How can a nanobody grip a helical surface where long, charged side chains stand beside small, nonpolar ones? That is the problem posed by this site on the HTH-type transcriptional regulator yqaF, whose arginines, lysines and acidic residues share space with alanines, a leucine and glycines.

Target sequence: MKIGKSLRETRLAAGLTQTEMAAGVASESFYSKVERGIHNIDADTLVKLLKARKINPVGFFKQAIDIAGNEKNTASNR

Starting nanobody: QVQLVESGGGLVQPGGSLRLSCAASGFNLNDYVMNWVRQPPGKGLEWVSGILVKYGIIYYADSVEGRFTIIRDNDKKMVYLQMTSLKTEDTAVYYCARYDFRSGSDEPDHEGQGTQVTVSS

Predicted structure:
Amino acid sequence: MKIGKSLRETRLAAGLTQTEMAAGVASESFYSKVERGIHNIDADTLVKLLKARKINPVGFFKQAIDIAGNEKNTASNR
Amino acid sequence: QVQLVESGGGLVQPGGSLRLSCAASGFNLNDYVMNWVRQPPGKGLEWVSGILVKYGIIYYADSVEGRFTIIRDNDKKMVYLQMTSLKTEDTAVYYCARYDFRSGSDEPDHEGQGTQVTVSS
Repeated sequence: MKIGKSLRETRLAAGLTQTEMAAGVASESFYSKVERGIHNIDADTLVKLLKARKINPVGFFKQAIDIAGNEKNTASNR
Repeated sequence: QVQLVESGGGLVQPGGSLRLSCAASGFNLNDYVMNWVRQPPGKGLEWVSGILVKYGIIYYADSVEGRFTIIRDNDKKMVYLQMTSLKTEDTAVYYCARYDFRSGSDEPDHEGQGTQVTVSS
């Protein structure tokens, strides 16, 4: 599951900077590391992020799952 | 070639309606994030609305929510911005912009030349 990449896609569609995305929930530095896949994010913090930014959680996780599946498919040697 | 062409701008009175079109060519809309951004006179770019095209997930700036609707038509390769209850503050050049969500860049990789919307009595 590609949580960080899904967060970045969603943030861009919502017209937000990393600072704005993280505001009131986490530091910008921590959020940036989560987007880049350097740090994990716990479920409670992730839910707070999605709620604070009015992000549809069903669509968000569907994207994260699809991104992980697509990366495996595009990495095949054809 | 990738192209984005905006159209549908014009002069309209406050309270009026207008529909902007973004004609996309040379790519599959489903692979990208599409945004509408605007530039009011003498100001910088302001984000208006965005869509995760593959999933139909849509976001709006607070200043336009409830008045503007972003609409996709994948078959015609069109993204629309339906604007209602227009205010003088909505006066701007409107651009559609494409983002490759798989890149590391927060900058659009393509945008159109823009279409002028003027809301005036």

Residues are numbered sequentially along each chain, not by an antibody scheme. All structures and outcomes here are computed, with each effect drawn from a comparison of predicted complexes rather than from measurement.

## Trial 1: V33E

Q: Binder V33 rests against target A13. What is the expected effect of V33E on binding?

A: Binding is likely much weaker than in the starting design, and no reliable complex emerges. Burying a charge against alanine's methyl group is probably costly.

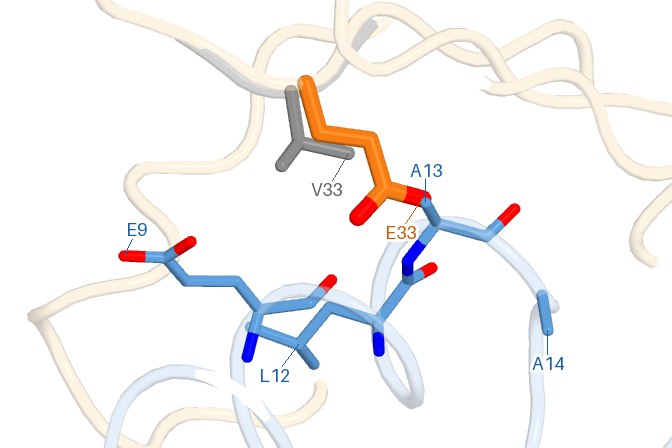
V33E overlaid on the earlier pose near target E9, L12 and A13, with the old side chain gray, the new one orange and target residues blue. The close-ups each come from a single predicted structure, whose polar contacts are dashed; the text counts only contacts that most of the models share.

## Trial 2: Y59V

Q: Binder Y59 covers target T10, A13 and A14. Would Y59V compromise the binder's hold?

A: Unlikely; the predicted hold stays about the same, and Y59 is retained. The binder shifts so that the valine meets target V58 and K62, while binder Y99 hydrogen-bonds to the backbone of target M1. These contacts may offset the lost ring.

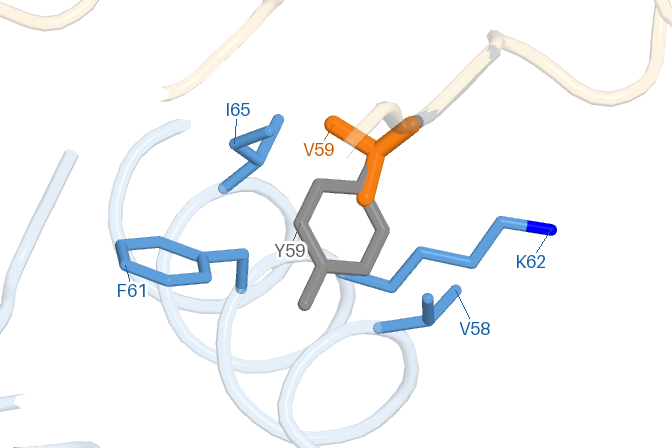
Y59V near target V58 and K62, with the old binder overlaid on the new pose.

## Trial 3: L52Y

Q: Binder L52 sits among target E9, A13 and Q63. True or false: L52Y strengthens binding?

A: False; predicted binding gets weaker, and the binder's placement becomes uncertain. An aromatic ring may be too large for this space between target helices.

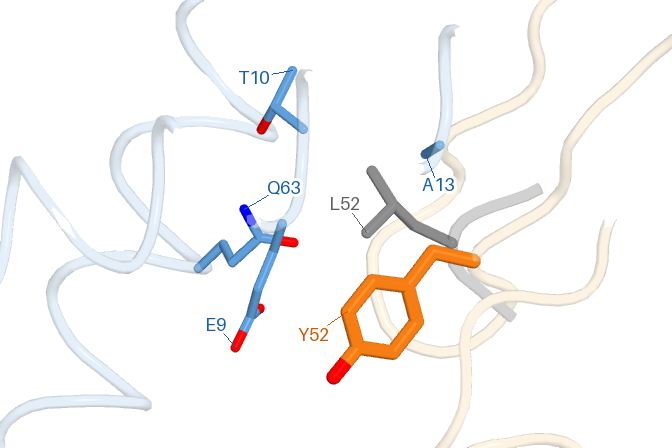
L52Y beside target E9, T10, A13 and Q63.

## Trial 4: G50I

Q: Binder G50 only grazes target A13. Does G50I weaken the interaction?

A: Yes, it is predicted to. The variant has no dependable fit to inspect, but a branched side chain plausibly crowds a spot that glycine leaves open.

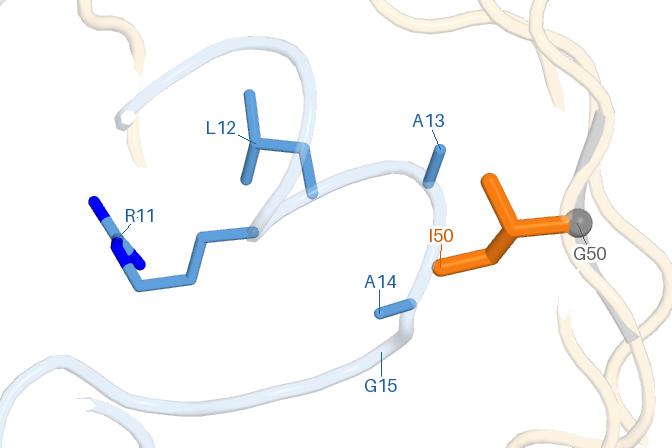
G50I overlaid on the earlier pose near target L12, A13 and A14.

## Trial 5: Y55F and I58T

Q: Binder Y55 touches target Q63 and D66 and hydrogen-bonds to D66, while binder I58 makes no lasting contact. True or false: Y55F with I58T would outperform the best design so far?

A: True, by prediction, and both substitutions carry forward. The binder shifts, and F55 lies against target K62, Q63 and D66, while T58 still has no consistent partner. Phenylalanine may suit the carbon portions of those side chains, though neither substitution can be credited alone.

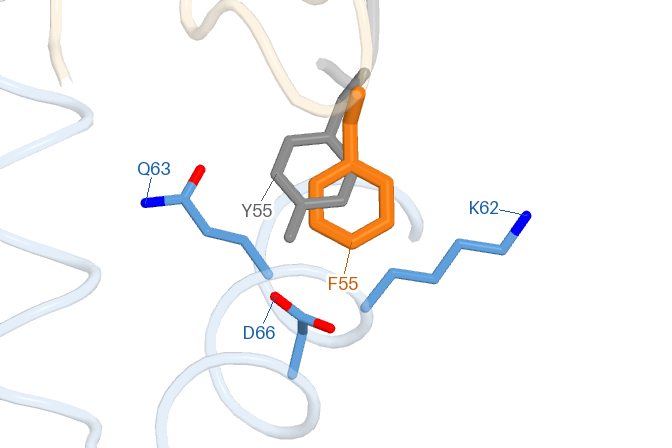
Y55F beside target K62, Q63 and D66.

## Trial 6: Y59V

Q: Binder Y59 now touches target I55 as well as T10, A13 and A14. Is Y59V good or bad for binding here?

A: Bad, with a large predicted loss and no trustworthy placement. Valine probably covers too little of this patch, and the alternative fit of trial 2 may no longer be available. A substitution's effect can depend on the rest of the design.

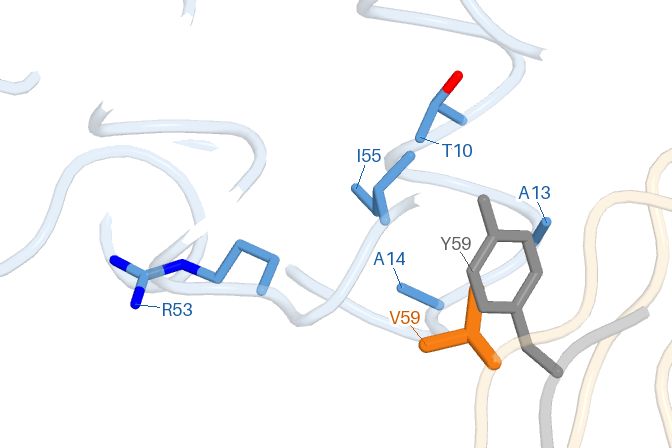
Y59V beside target T10, A13, A14 and I55.

## Trial 7: Y59V and Y99W

Q: Binder Y59 covers that same patch, and binder Y99 leans on target L12. How should Y59V with Y99W compare with the best design so far?

A: Binding is expected to suffer, and the complex is poorly defined. Losing the ring at 59 could account for this. The drop is smaller than with Y59V alone, which no contacts explain.

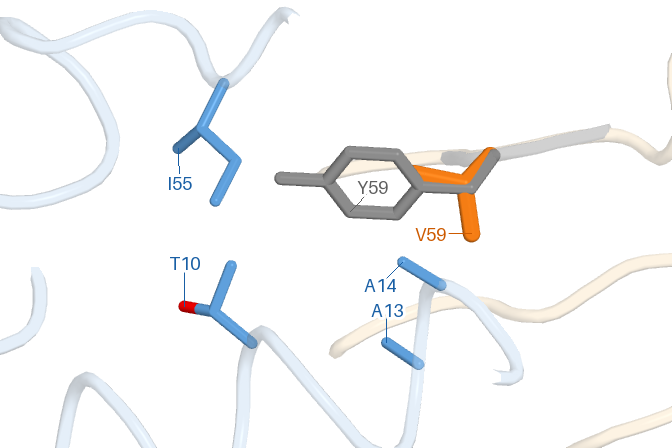
Y59V overlaid on the earlier pose near target T10, A13, A14 and I55.

## Trial 8: Y99M

Q: Binder Y99 lies against target L12. Would Y99M compromise the hold?

A: Yes, the predicted hold is far weaker, with no convincing arrangement of the pair. Flexible methionine may be a poor replacement for a flat ring against leucine.

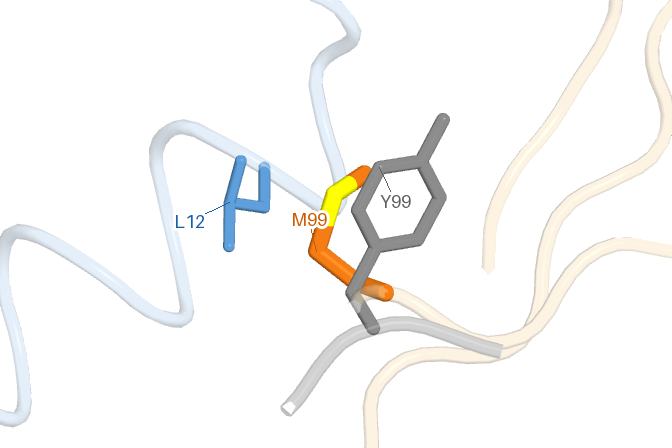
Y99M overlaid on the earlier pose beside target L12.

## Trial 9: L52D and D106L

Q: Binder L52 touches target E9, T10, A13 and Q63. Binder D106 forms salt bridges with target R8 and R11 and touches L12. True or false: L52D with D106L strengthens binding?

A: False; computed binding falls sharply, and the fit is uncertain. Aspartate at 52 may repel target E9, and leucine at 106 cannot form salt bridges. Either or both could be responsible.

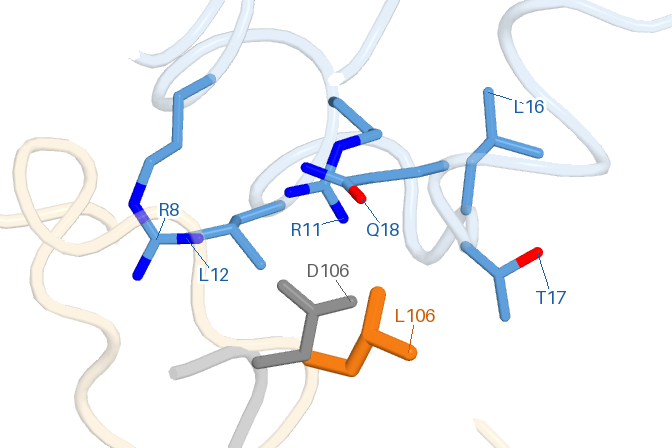
D106L overlaid on the earlier pose near target R8, R11 and L12.

## Trial 10: F101Y

Q: Binder F101 touches target E9 and hydrogen-bonds through its backbone to R8. Does F101Y weaken the interaction?

A: No, the modelled interaction tightens, and F101Y is kept. Tyrosine preserves those contacts and also reaches target I67, so its extra length may help fill the site.

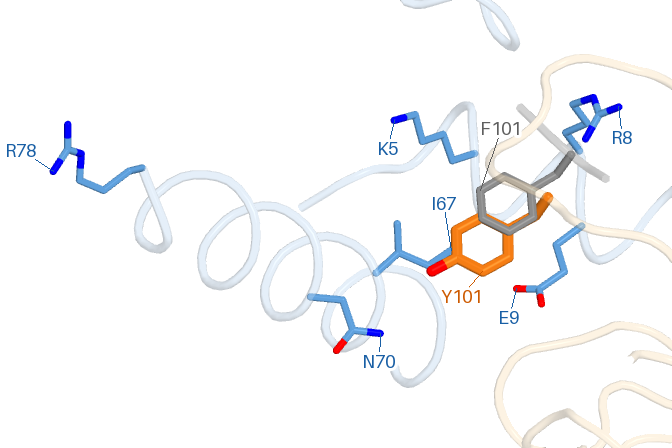
F101Y among target K5, R8, E9 and I67.

## Trial 11: L52T

Q: Binder L52 still contacts target E9, T10, A13 and Q63. True or false: L52T would outperform the best design so far?

A: True, by a wide predicted margin, and it carries forward. T52 touches target E9 and Q63 and hydrogen-bonds to Q63. Binder V53 gains packing and a backbone hydrogen bond with target E9, and binder W47 reaches target A13. The smaller, polar side chain appears to let its neighbours settle closer.

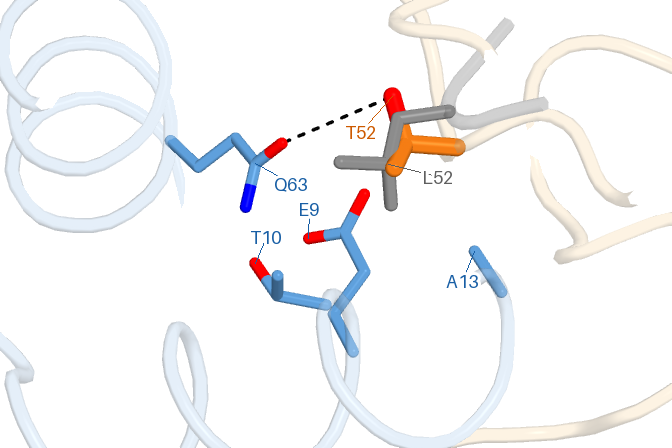
L52T beside target E9, T10, A13 and Q63.

## Trial 12: Y59L

Q: Binder Y59 spans target T10, A13 and A14. Good or bad for binding: Y59L?

A: Bad, according to the prediction. Leucine keeps the alanines but loses target T10, while binder W47 gains a hydrogen bond to the backbone of target A13. That bond apparently does not make up for tyrosine's broader coverage.

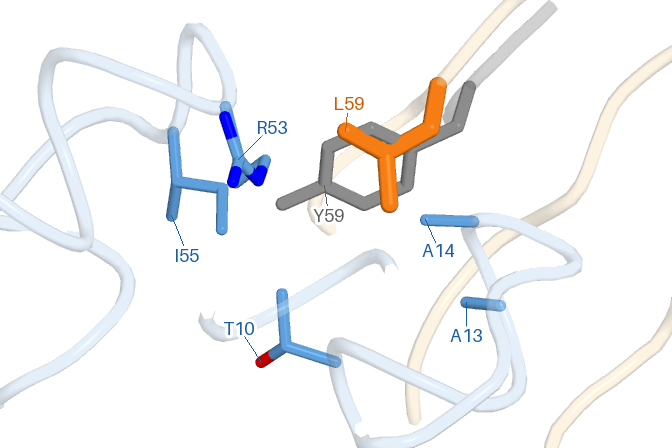
Y59L beside target T10, A13 and A14.

## Trial 13: G50W and Y59I

Q: Binder G50 skims target A13, and binder Y59 covers target T10, A13 and A14. What is expected of G50W with Y59I?

A: Predicted binding is far below that of the best design so far, and no credible complex forms. Crowding at 50 and lost coverage at 59 are both plausible, but this trial cannot separate them.

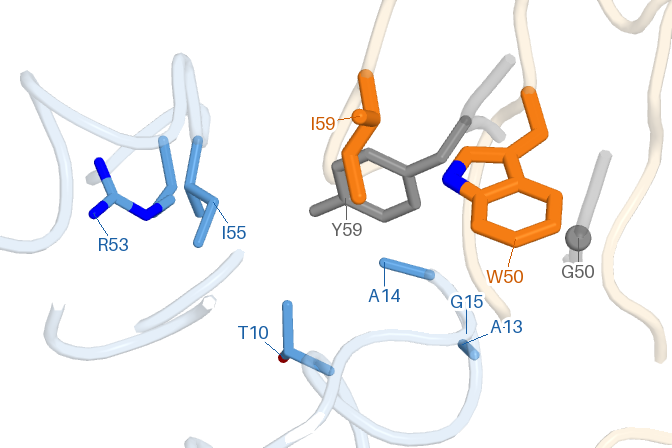
Y59I and G50W near target T10, A13, A14 and G15.

## Trial 14: I57Y

Q: Binder I57 rests on target G59. Would I57Y compromise the hold?

A: Unlikely; the modelled hold is about the same, so I57 stays. Tyrosine also meets target G59 and finds no new partner, suggesting that the extra bulk goes unused.

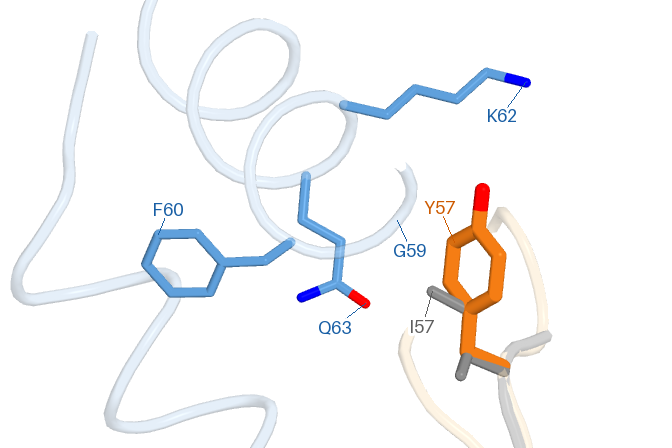
I57Y near target G59, K62 and Q63.

## Trial 15: F55R

Q: Binder F55 lies along target K62, Q63 and D66. True or false: F55R strengthens binding?

A: False; predicted binding is much weaker, and the binder cannot be placed reliably. Although arginine could in principle pair with target D66, it gives up the ring and may be repelled by target K62.

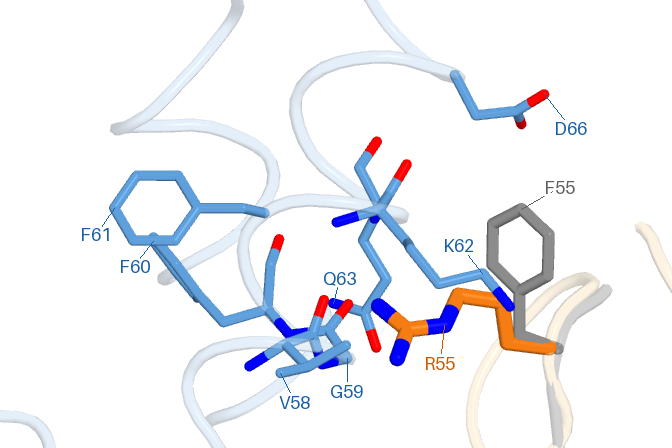
F55R overlaid on the earlier pose near target K62, Q63 and D66.

## Trial 16: T52I and F55Y

Q: Binder T52 touches target E9 and hydrogen-bonds to Q63, while binder F55 contacts target K62, Q63 and D66. Do T52I and F55Y together weaken the interaction?

A: Yes, the computed interaction weakens. I52 touches target E9, T10 and A13 but loses Q63, and the contacts that binder W47 and V53 gain in trial 11 disappear. Y55 touches target K62 and Q63 and hydrogen-bonds to D66. The losses around position 52 are a plausible cause, but neither substitution is isolated.

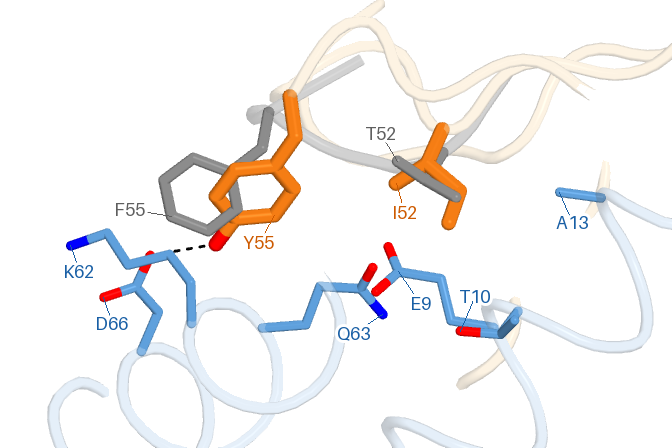
T52I and F55Y near target E9, A13, Q63 and D66.

## Trial 17: Y99F

Q: Binder Y99 presses against target L12. True or false: Y99F would outperform the best design so far?

A: False; the prediction is a near tie, and Y99 stays. Phenylalanine keeps the L12 contact, though binder V33 loses touch with target E9. Set beside Y99M, this suggests that the ring matters more than its hydroxyl.

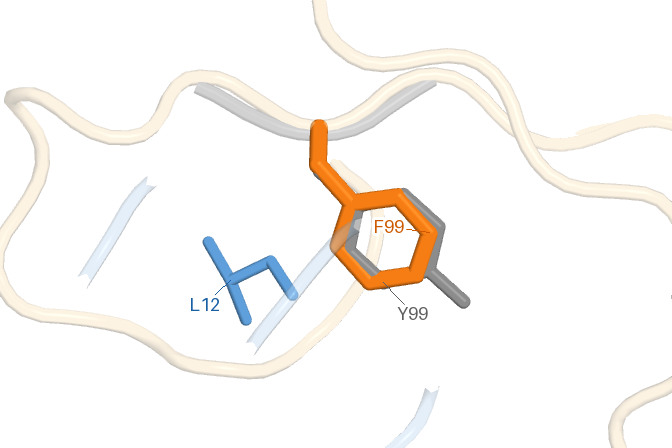
Y99F beside target L12.

## What this target wants

The best design overall carries L52T, Y55F, I58T and F101Y. It is predicted to bind far better than the start, with a confidently modelled interface.

Final nanobody: QVQLVESGGGLVQPGGSLRLSCAASGFNLNDYVMNWVRQPPGKGLEWVSGITVKFGITYYADSVEGRFTIIRDNDKKMVYLQMTSLKTEDTAVYYCARYDYRSGSDEPDHEGQGTQVTVSS

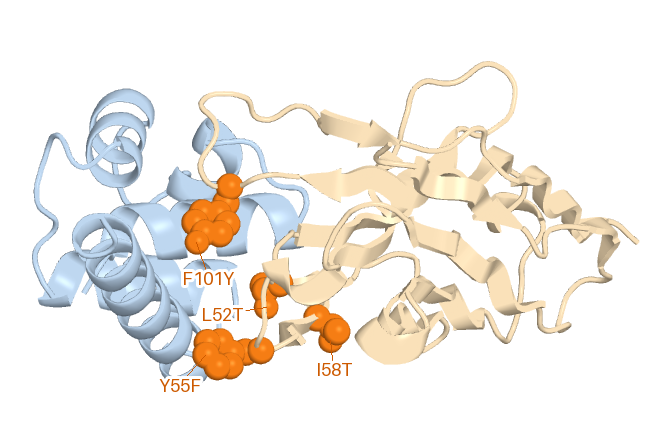
The whole final complex, with the target pale blue, the binder pale orange and side chains that differ from the start as orange spheres.

Over the target's L12, A13 and A14, the predictions favor close, uncharged packing: valine at binder position 33, glycine at 50, tyrosine at 59, and tyrosine or phenylalanine at 99. Binder W47 adds packing, and N35 hydrogen-bonds to the target backbone.

Between target E9 and Q63, they favor a small, neutral hydrogen-bonding residue, threonine, at binder position 52. Rings appear to suit the flanks, with binder F55 along target K62, Q63 and D66, and binder Y101 reaching target I67. Binder position 57 accepts isoleucine or tyrosine. The modelled salt bridges join binder D106 to target R8 and R11, and binder K54 to target D66, though neither binder residue is tested alone.

The predictions argue against glutamate at 33, arginine at 55, added bulk at 50 or 52, and giving up the aromatic rings at 59 and 99.